A tyrosine on a loop near the target's C-terminus offers its ring as a resting place for nonpolar side chains. The target is a rat lipocalin/cytosolic fatty-acid binding domain-containing protein, and its partner here is a 70-residue minibinder.

Target sequence: MMVSNMDGGDLYVKIKIWVTGYCYNIEVHLRKTNEPLKYTALKGTSVIYIVKIPVKDHCIFFCEGKRHRKRYCKAKLVGRDSKDNPEAMEEFKKFVKSKGLRLEYIIVPERREHC

Starting binder: VHPDNGVNALNLPHGSLKEALKGAKRKKKRLKRAIKRAKTDDELWDAADQLQDIENIERLDARFRALAQQ

The predicted pose of the binder on its target:
């Protein structure tokens, strides 16, 4: 994920999504809100929070919104590199619990999915 | 920041993997078409993200089925 600031405090985030055996390169525009670390995307249908944790070079992206008349939410543990970090994982598990998400549904990407 | 190396936790709106996978084949076909026809980054992201969620749910389902066979 490459994050760059734009005029007015918006973020442009370059992400790579592995799906169908292919890596898609996407630039996502995150529009700032009146709340720090809270952004909107997809013309306001998705809200994205950047959640700080007490682990160097790691944070959590918490995404929620409504798709096809159904609410969704999910959390991503994001780090500077792809190396395992047990402290970051423990903080992620705490966050996941606090949002009512199930720890059993935590998914660790396979190596090839780090495109 | 390395976005694609993150661990994901998903909310299942139906409370079970079986219910969450209902109609998955049809949804995947529709989403693959949407990716192909996407004209903006927003359209591409919306479709690809949803398709990845389905693939991750399928992975979870396979994991739990494997554990049940022990």
């Amino acid at each position: 994920m490459m994050v760059s600031n734009m005029d007015g405090g918006d973020l442009y985030v370059k992400i790579k999504i592995w799906v169908t055996g292919y890596c898609y390169n996407i630039e996502v525009h995150l529009r700032k809100t009146n709340e720090p670390l809270k952004y909107t995307a997809l013309k306001g249908t998705s809200v994205i929070y950047i959640v700080k944790i007490p682990v160097k070079d790691h944070c959590i992206f918490f995404c929620e919104g409504k798709r096809h008349r159904k609410r969704y939410c999910k959390a991503k543990l994001v780090g500077r590199d792809s190396k395992d970090n047990p402290e970051a994982m423990e903080e992620f598990k705490k966050f996941v619990k606090s949002k009512g998400l199930r720890l059993e549904y935590i998914i660790v990407p396979e190596r090839r999915e780090h495109c | 920041v390395h976005p694609d190396n993150g661990v994901n936790a998903l909310n299942l709106p139906h409370g079970s993997l079986k219910e969450a996978l209902k109609g998955a084949k049809r949804k995947k076909k529709r989403l693959k078409r949407a990716i192909k026809r996407a004209k903006t980054d927003d359209e591409l992201w919306d479709a690809a993200d949803q398709l990845q969620d389905i693939e991750n749910i399928e992975r979870l389902d396979a994991r739990f089925r494997a554990l049940a066979q022990q």

None of these binders has been made or assayed; every structure and binding effect is a prediction.

The binder lays a strand along the target's sheet and sets its third helix against the site. Each mutant is compared with the parent, the best design so far. Mutations are always in the binder, and the residues they contact belong to the target.

Problem. What is the predicted effect of Leu12Ile on binding?

Solution. Neutral, so the parent stays. Loop residue Leu12 rests on target Tyr105, whereas isoleucine finds no lasting partner. Binder Arg63 also loses its hydrogen bond to the Ile106 backbone. Both contacts seem dispensable here.

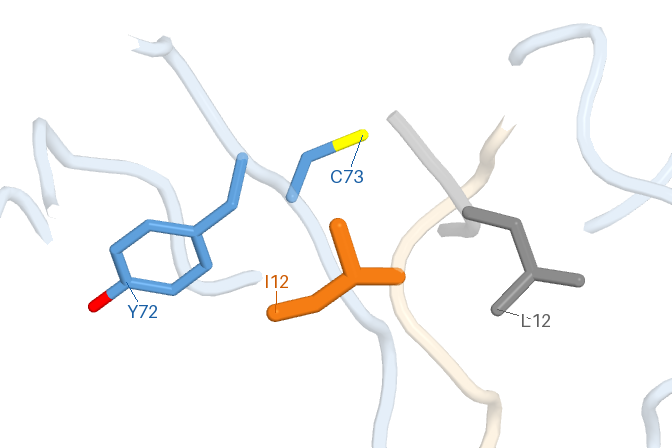
Leu12Ile near target Tyr72 and Cys73, with the old side chain gray, the new one orange and target residues blue. In every panel, a dashed line is a polar contact in that particular model; the text goes by what most predictions agree on, which may be fewer bonds.

Problem. Ala48Leu with Arg63Phe: keep or toss, by predicted binding?

Solution. Either; modelled binding hardly changes, and the parent stays. In the third helix, Leu48 adds Tyr24 to alanine's Ile17 contact, but binder Lys32, Asp41 and Leu44 lose packing. Phenylalanine cannot make arginine's hydrogen bond to Ile106. Gains and losses may cancel.

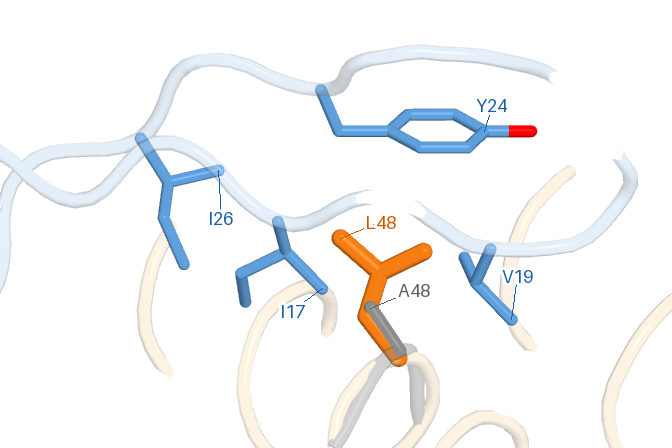
Ala48Leu with target Ile17, Val19, Tyr24 and Ile26.

Problem. Is Asp4Glu a predicted gain or loss for binding?

Solution. Seemingly neither, and it is dropped. Strand residue Asp4 only grazes Lys16, Pro109 and His114. The longer glutamate brushes other residues, including Lys76 and Val78, without forming a salt bridge.

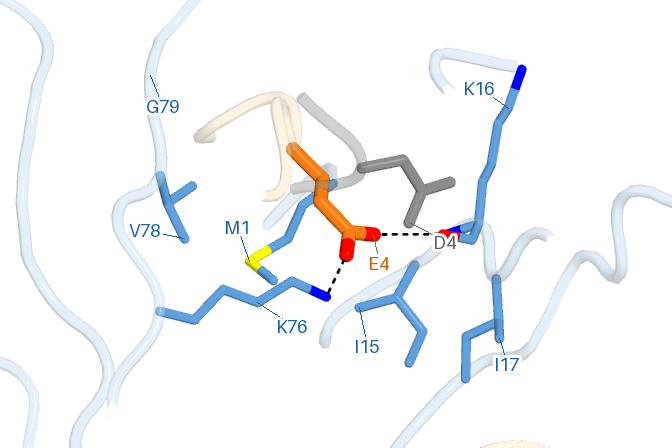
Asp4Glu with target Lys16, Lys76, Val78 and Gly79.

Problem. Is the Pro3His, Asp46Glu mutant predicted to bind more strongly?

Solution. No, about as well, so the parent stays. Loop residue Pro3 lies against Ile15, while the more polar histidine merely skims Val78 through Arg80 and Met1. In the third helix, position 46 loses its hold on Leu42. Neither contact appears essential.

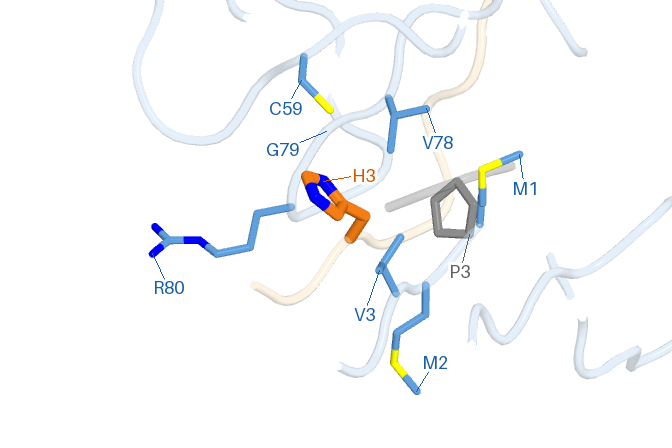
Pro3His with target Met1, Val78, Gly79 and Arg80.

Problem. Is predicted binding diminished in the Asn11Thr, Asn56Val mutant?

Solution. No, it is about level, and the parent stays. Thr11 keeps Leu101 but loses asparagine's packing and backbone bond with Cys73. Val56 meets Ile107, as Asn56 does. Binder Arg59 gains Ile107 and a salt bridge to Glu110, while Ala9 leaves Val96, perhaps an even trade.

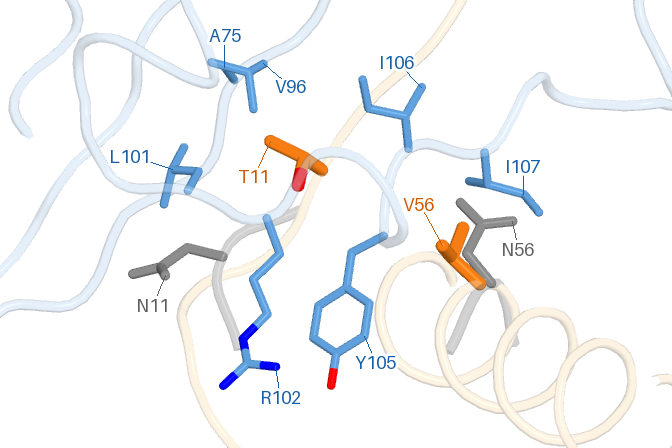
Asn11Thr and Asn56Val with target Leu101, Tyr105 and Ile107.

Problem. How is Asp42Glu expected to affect binding?

Solution. Neutrally, so it is set aside. This third-helix position exchanges packing on Leu42 for a salt bridge to Arg31, and binder Asp41 gains a hydrogen bond to the Glu27 backbone. Such polar pairs may earn little because they must displace water.

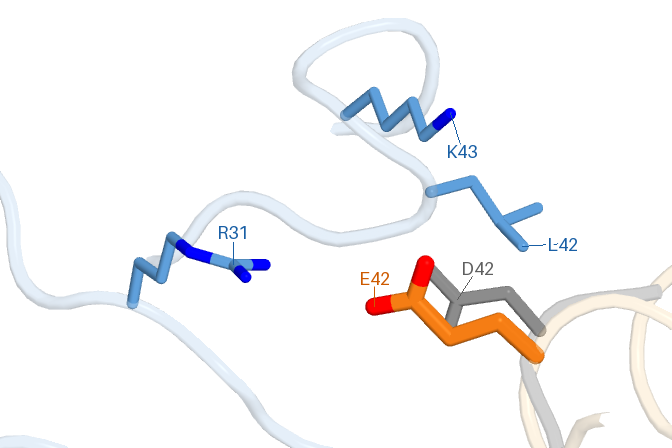
Asp42Glu with target Arg31, Leu42 and Lys43.

Problem. Asp46Glu alone: keep or toss, by computed binding?

Solution. Either; predicted binding is essentially unaffected, so the parent stays. Both acids lie against Leu42, and the extra methylene finds nothing new.

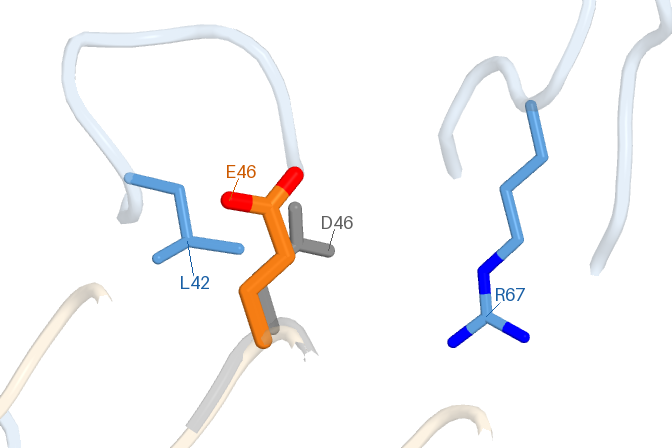
Asp46Glu with target Leu42 and Arg67.

Problem. Would you expect Leu44Ala to be a gain or a loss for binding?

Solution. A predicted loss, and it is rejected. From the third helix, Leu44 covers Tyr24 and Ile26, whereas alanine scarcely reaches Ile26. Binder Gln52 also slips off Val19. The likely cost is leaving a hydrophobic patch poorly covered.

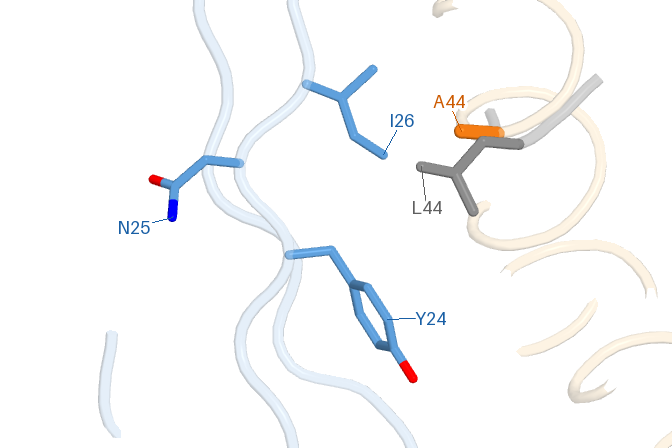
Leu44Ala with target Tyr24, Asn25 and Ile26.

Problem. Is the Asp4Tyr, Ala48Val mutant a stronger binder in the model?

Solution. No, it is predicted to bind about as well, and the parent stays. Tyr4 settles against Val78, Gly79 and Arg80, and Val48 adds Tyr24 and Ile26 to Ile17. However, binder Lys32, Asp41 and Leu44 lose packing, possibly offsetting this.

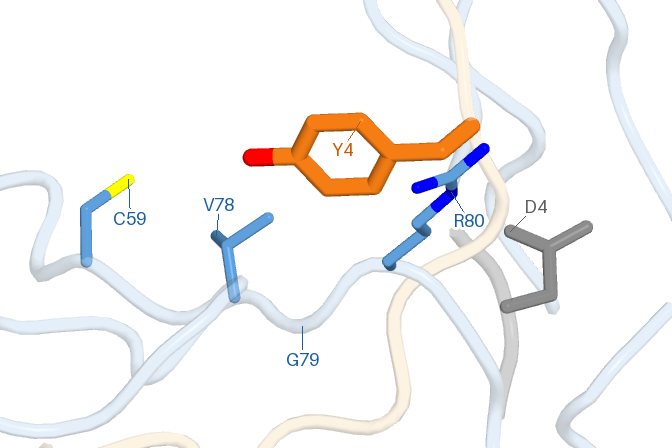
Asp4Tyr with target Val78, Gly79 and Arg80.

Problem. Does His2Phe diminish predicted binding?

Solution. No, it is much the same, and the parent stays. Loop residue His2 leans on Arg80 and hydrogen-bonds to its backbone. Phenylalanine, lacking polar ring atoms, rests on Val78 instead, apparently a fair substitute.

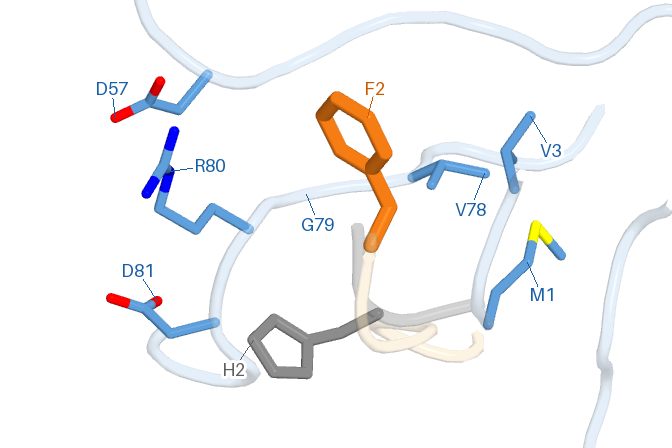
His2Phe with target Val78, Gly79 and Arg80.

Problem. What is the computed effect of Asp49Glu on binding?

Solution. Neutral, so it is dropped. In the third helix, Asp49 forms salt bridges with Arg67 and Lys74. Glutamate pairs with Lys74 and Lys76 and touches Ile17. This basic patch seems to accommodate either acid.

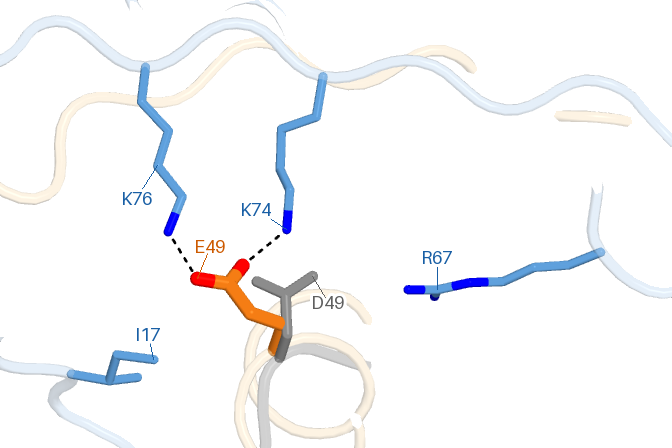
Asp49Glu with target Ile17, Arg67, Lys74 and Lys76.

Problem. His14Asn with Asp41Glu: keep or toss, by predicted binding?

Solution. Either; modelled binding is similar, and the parent stays. Loop position 14 gives up its hydrogen bond to Lys70. Asp41 touches Ile26 and sits near the like-charged Glu27, whereas Glu41 hydrogen-bonds to that residue's backbone. These changes may balance.

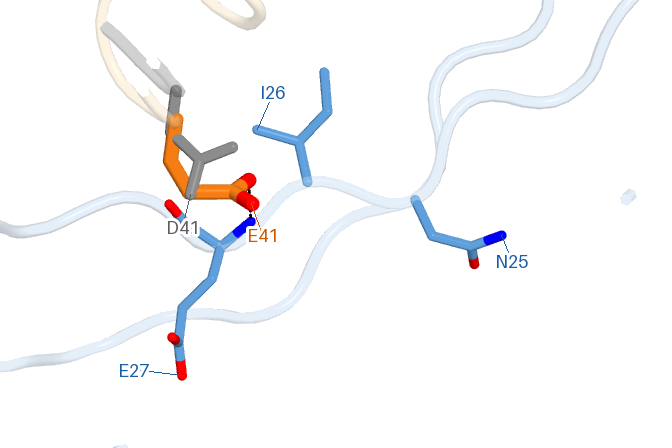
Asp41Glu with target Asn25, Ile26 and Glu27.

Problem. Is Ala48Val alone a predicted gain or loss for binding?

Solution. Seemingly a wash, so the parent stays. Valine again adds Tyr24 and Ile26, while binder Leu44 loses Tyr24, Asp41 loses Ile26 and Lys32 loses Thr20. Leu48 comes with the same losses, suggesting that bulk here displaces the binder's own contacts.

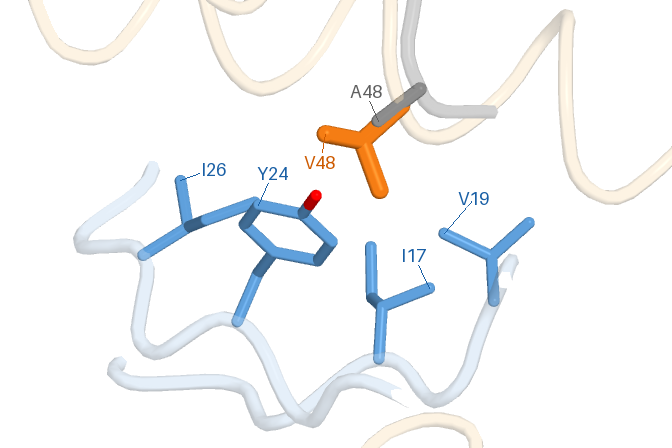
Ala48Val with target Ile17, Val19, Tyr24 and Ile26.

Problem. Is the Asp4His, Gly6Ile mutant expected to be a stronger binder?

Solution. Yes, it is predicted to be stronger and becomes the parent. The old strand residues hardly touch the target. His4 now makes a backbone hydrogen bond with Gly79 and lies against Arg80, Asp81 and Ser82. Ile6 packs against Leu77 and bonds to its backbone, while binder Pro3 and Asn5 gain Val78 and Lys76, respectively. Isoleucine suits strands far better than glycine, so extended strand pairing is a plausible cause, though neither mutation is tested alone.

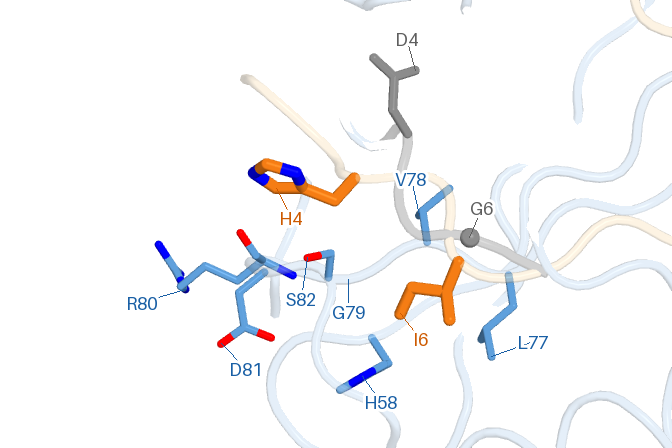
Asp4His and Gly6Ile with target Leu77, Gly79, Arg80, Asp81 and Ser82.

Problem. Is predicted binding diminished in the Leu17Ile, Leu60Ala mutant?

Solution. Yes, and the parent stays. In the first helix, position 17 touches Tyr105 with either side chain. In the third, Leu60 covers Tyr105 and Ile107, while alanine only grazes Ile107. Binder Asp53 loses packing on Lys74, and Arg63 its bond to Ile106. Lost hydrophobic cover is the likely cause, but the two mutations are not separated.

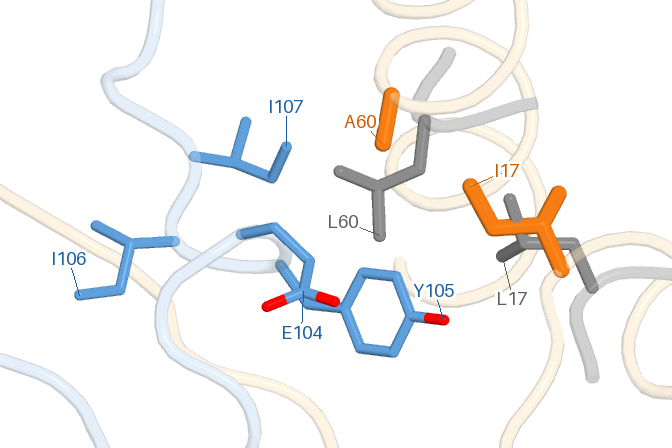
Leu60Ala and Leu17Ile with target Glu104, Tyr105, Ile106 and Ile107.

Problem. What is the predicted effect of Val7Ala on binding?

Solution. Positive, and this mutant becomes the parent. Alanine keeps Phe92 and the backbone bond with Leu77 but gives up valine's packing on Leu77, Met89 and Val108. Binder Asn8 gains a hydrogen bond to Lys76, and Leu10 a backbone bond with Tyr105. Meanwhile Asn5 leaves Lys76, Leu10 leaves Lys74, and Asn11 loses its backbone bond with Cys73. A smaller side chain may let the strand seat differently, though the contacts alone do not explain the gain.

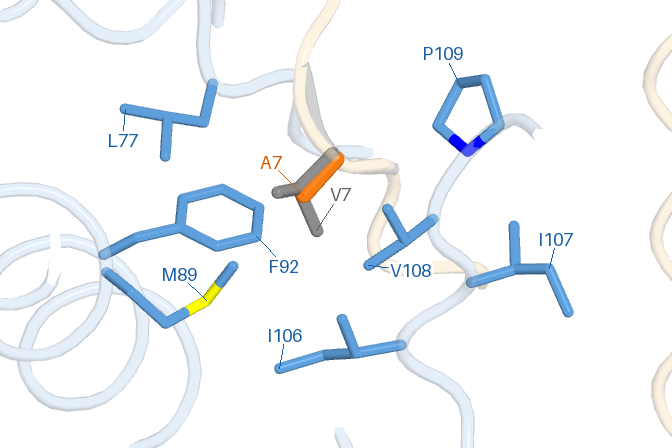
Val7Ala with target Leu77, Met89, Phe92 and Val108.

Problem. Glu55Gln: keep or toss, by modelled binding?

Solution. Either; predicted binding is about equal, so the parent stays. Both third-helix side chains rest on Val19 and hydrogen-bond to the Thr20 backbone, suggesting the charge is unnecessary. Binder Asn5 and Gln52 lose hydrogen bonds to His114 and Trp18, respectively, at no evident cost.

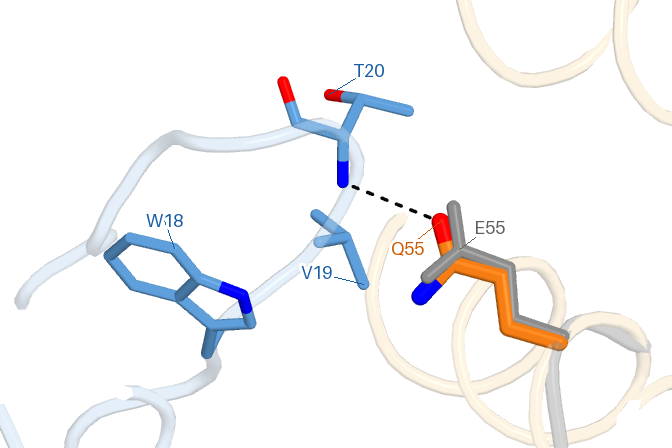
Glu55Gln with target Trp18, Val19 and Thr20.

The best design carries Asp4His, Gly6Ile and Val7Ala. It is predicted to bind far better than the start, with a confidently modelled interface.

Final binder: VHPHNIANALNLPHGSLKEALKGAKRKKKRLKRAIKRAKTDDELWDAADQLQDIENIERLDARFRALAQQ

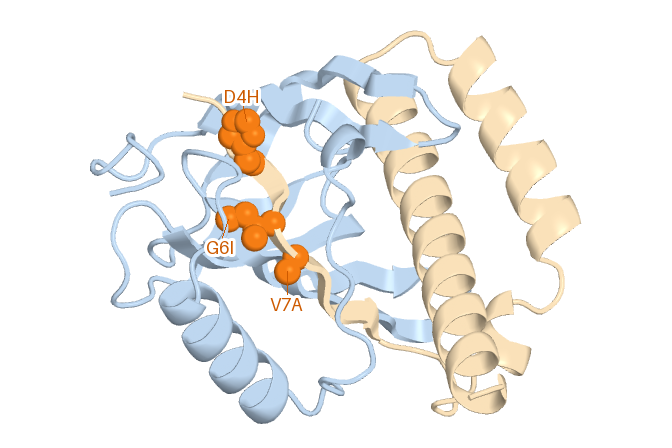
The final complex, with the target pale blue, the binder pale orange and the changed side chains as orange spheres.

For this target, the predictions favor a binder strand whose backbone pairs with target Ala75, Leu77 and Gly79 on one side and Tyr105 and Ile107 on the other. They favor His4 together with Ile6, and a small alanine at position 7 facing target Phe92.

On the third helix, they favor large nonpolar side chains: Leu44 over target Tyr24 and Ile26, and probably Leu60 over Tyr105 and Ile107. Binder Trp45, which is never varied, spans target Ile26, Val28, Ala41, Leu42 and Ile48. Either acid serves at position 49 opposite target Lys74, and glutamate or glutamine at position 55.

The changes to avoid are shrinking Leu44 and, less certainly, Leu60. Enlarging Ala48 or lengthening the binder's acidic side chains brings no predicted benefit.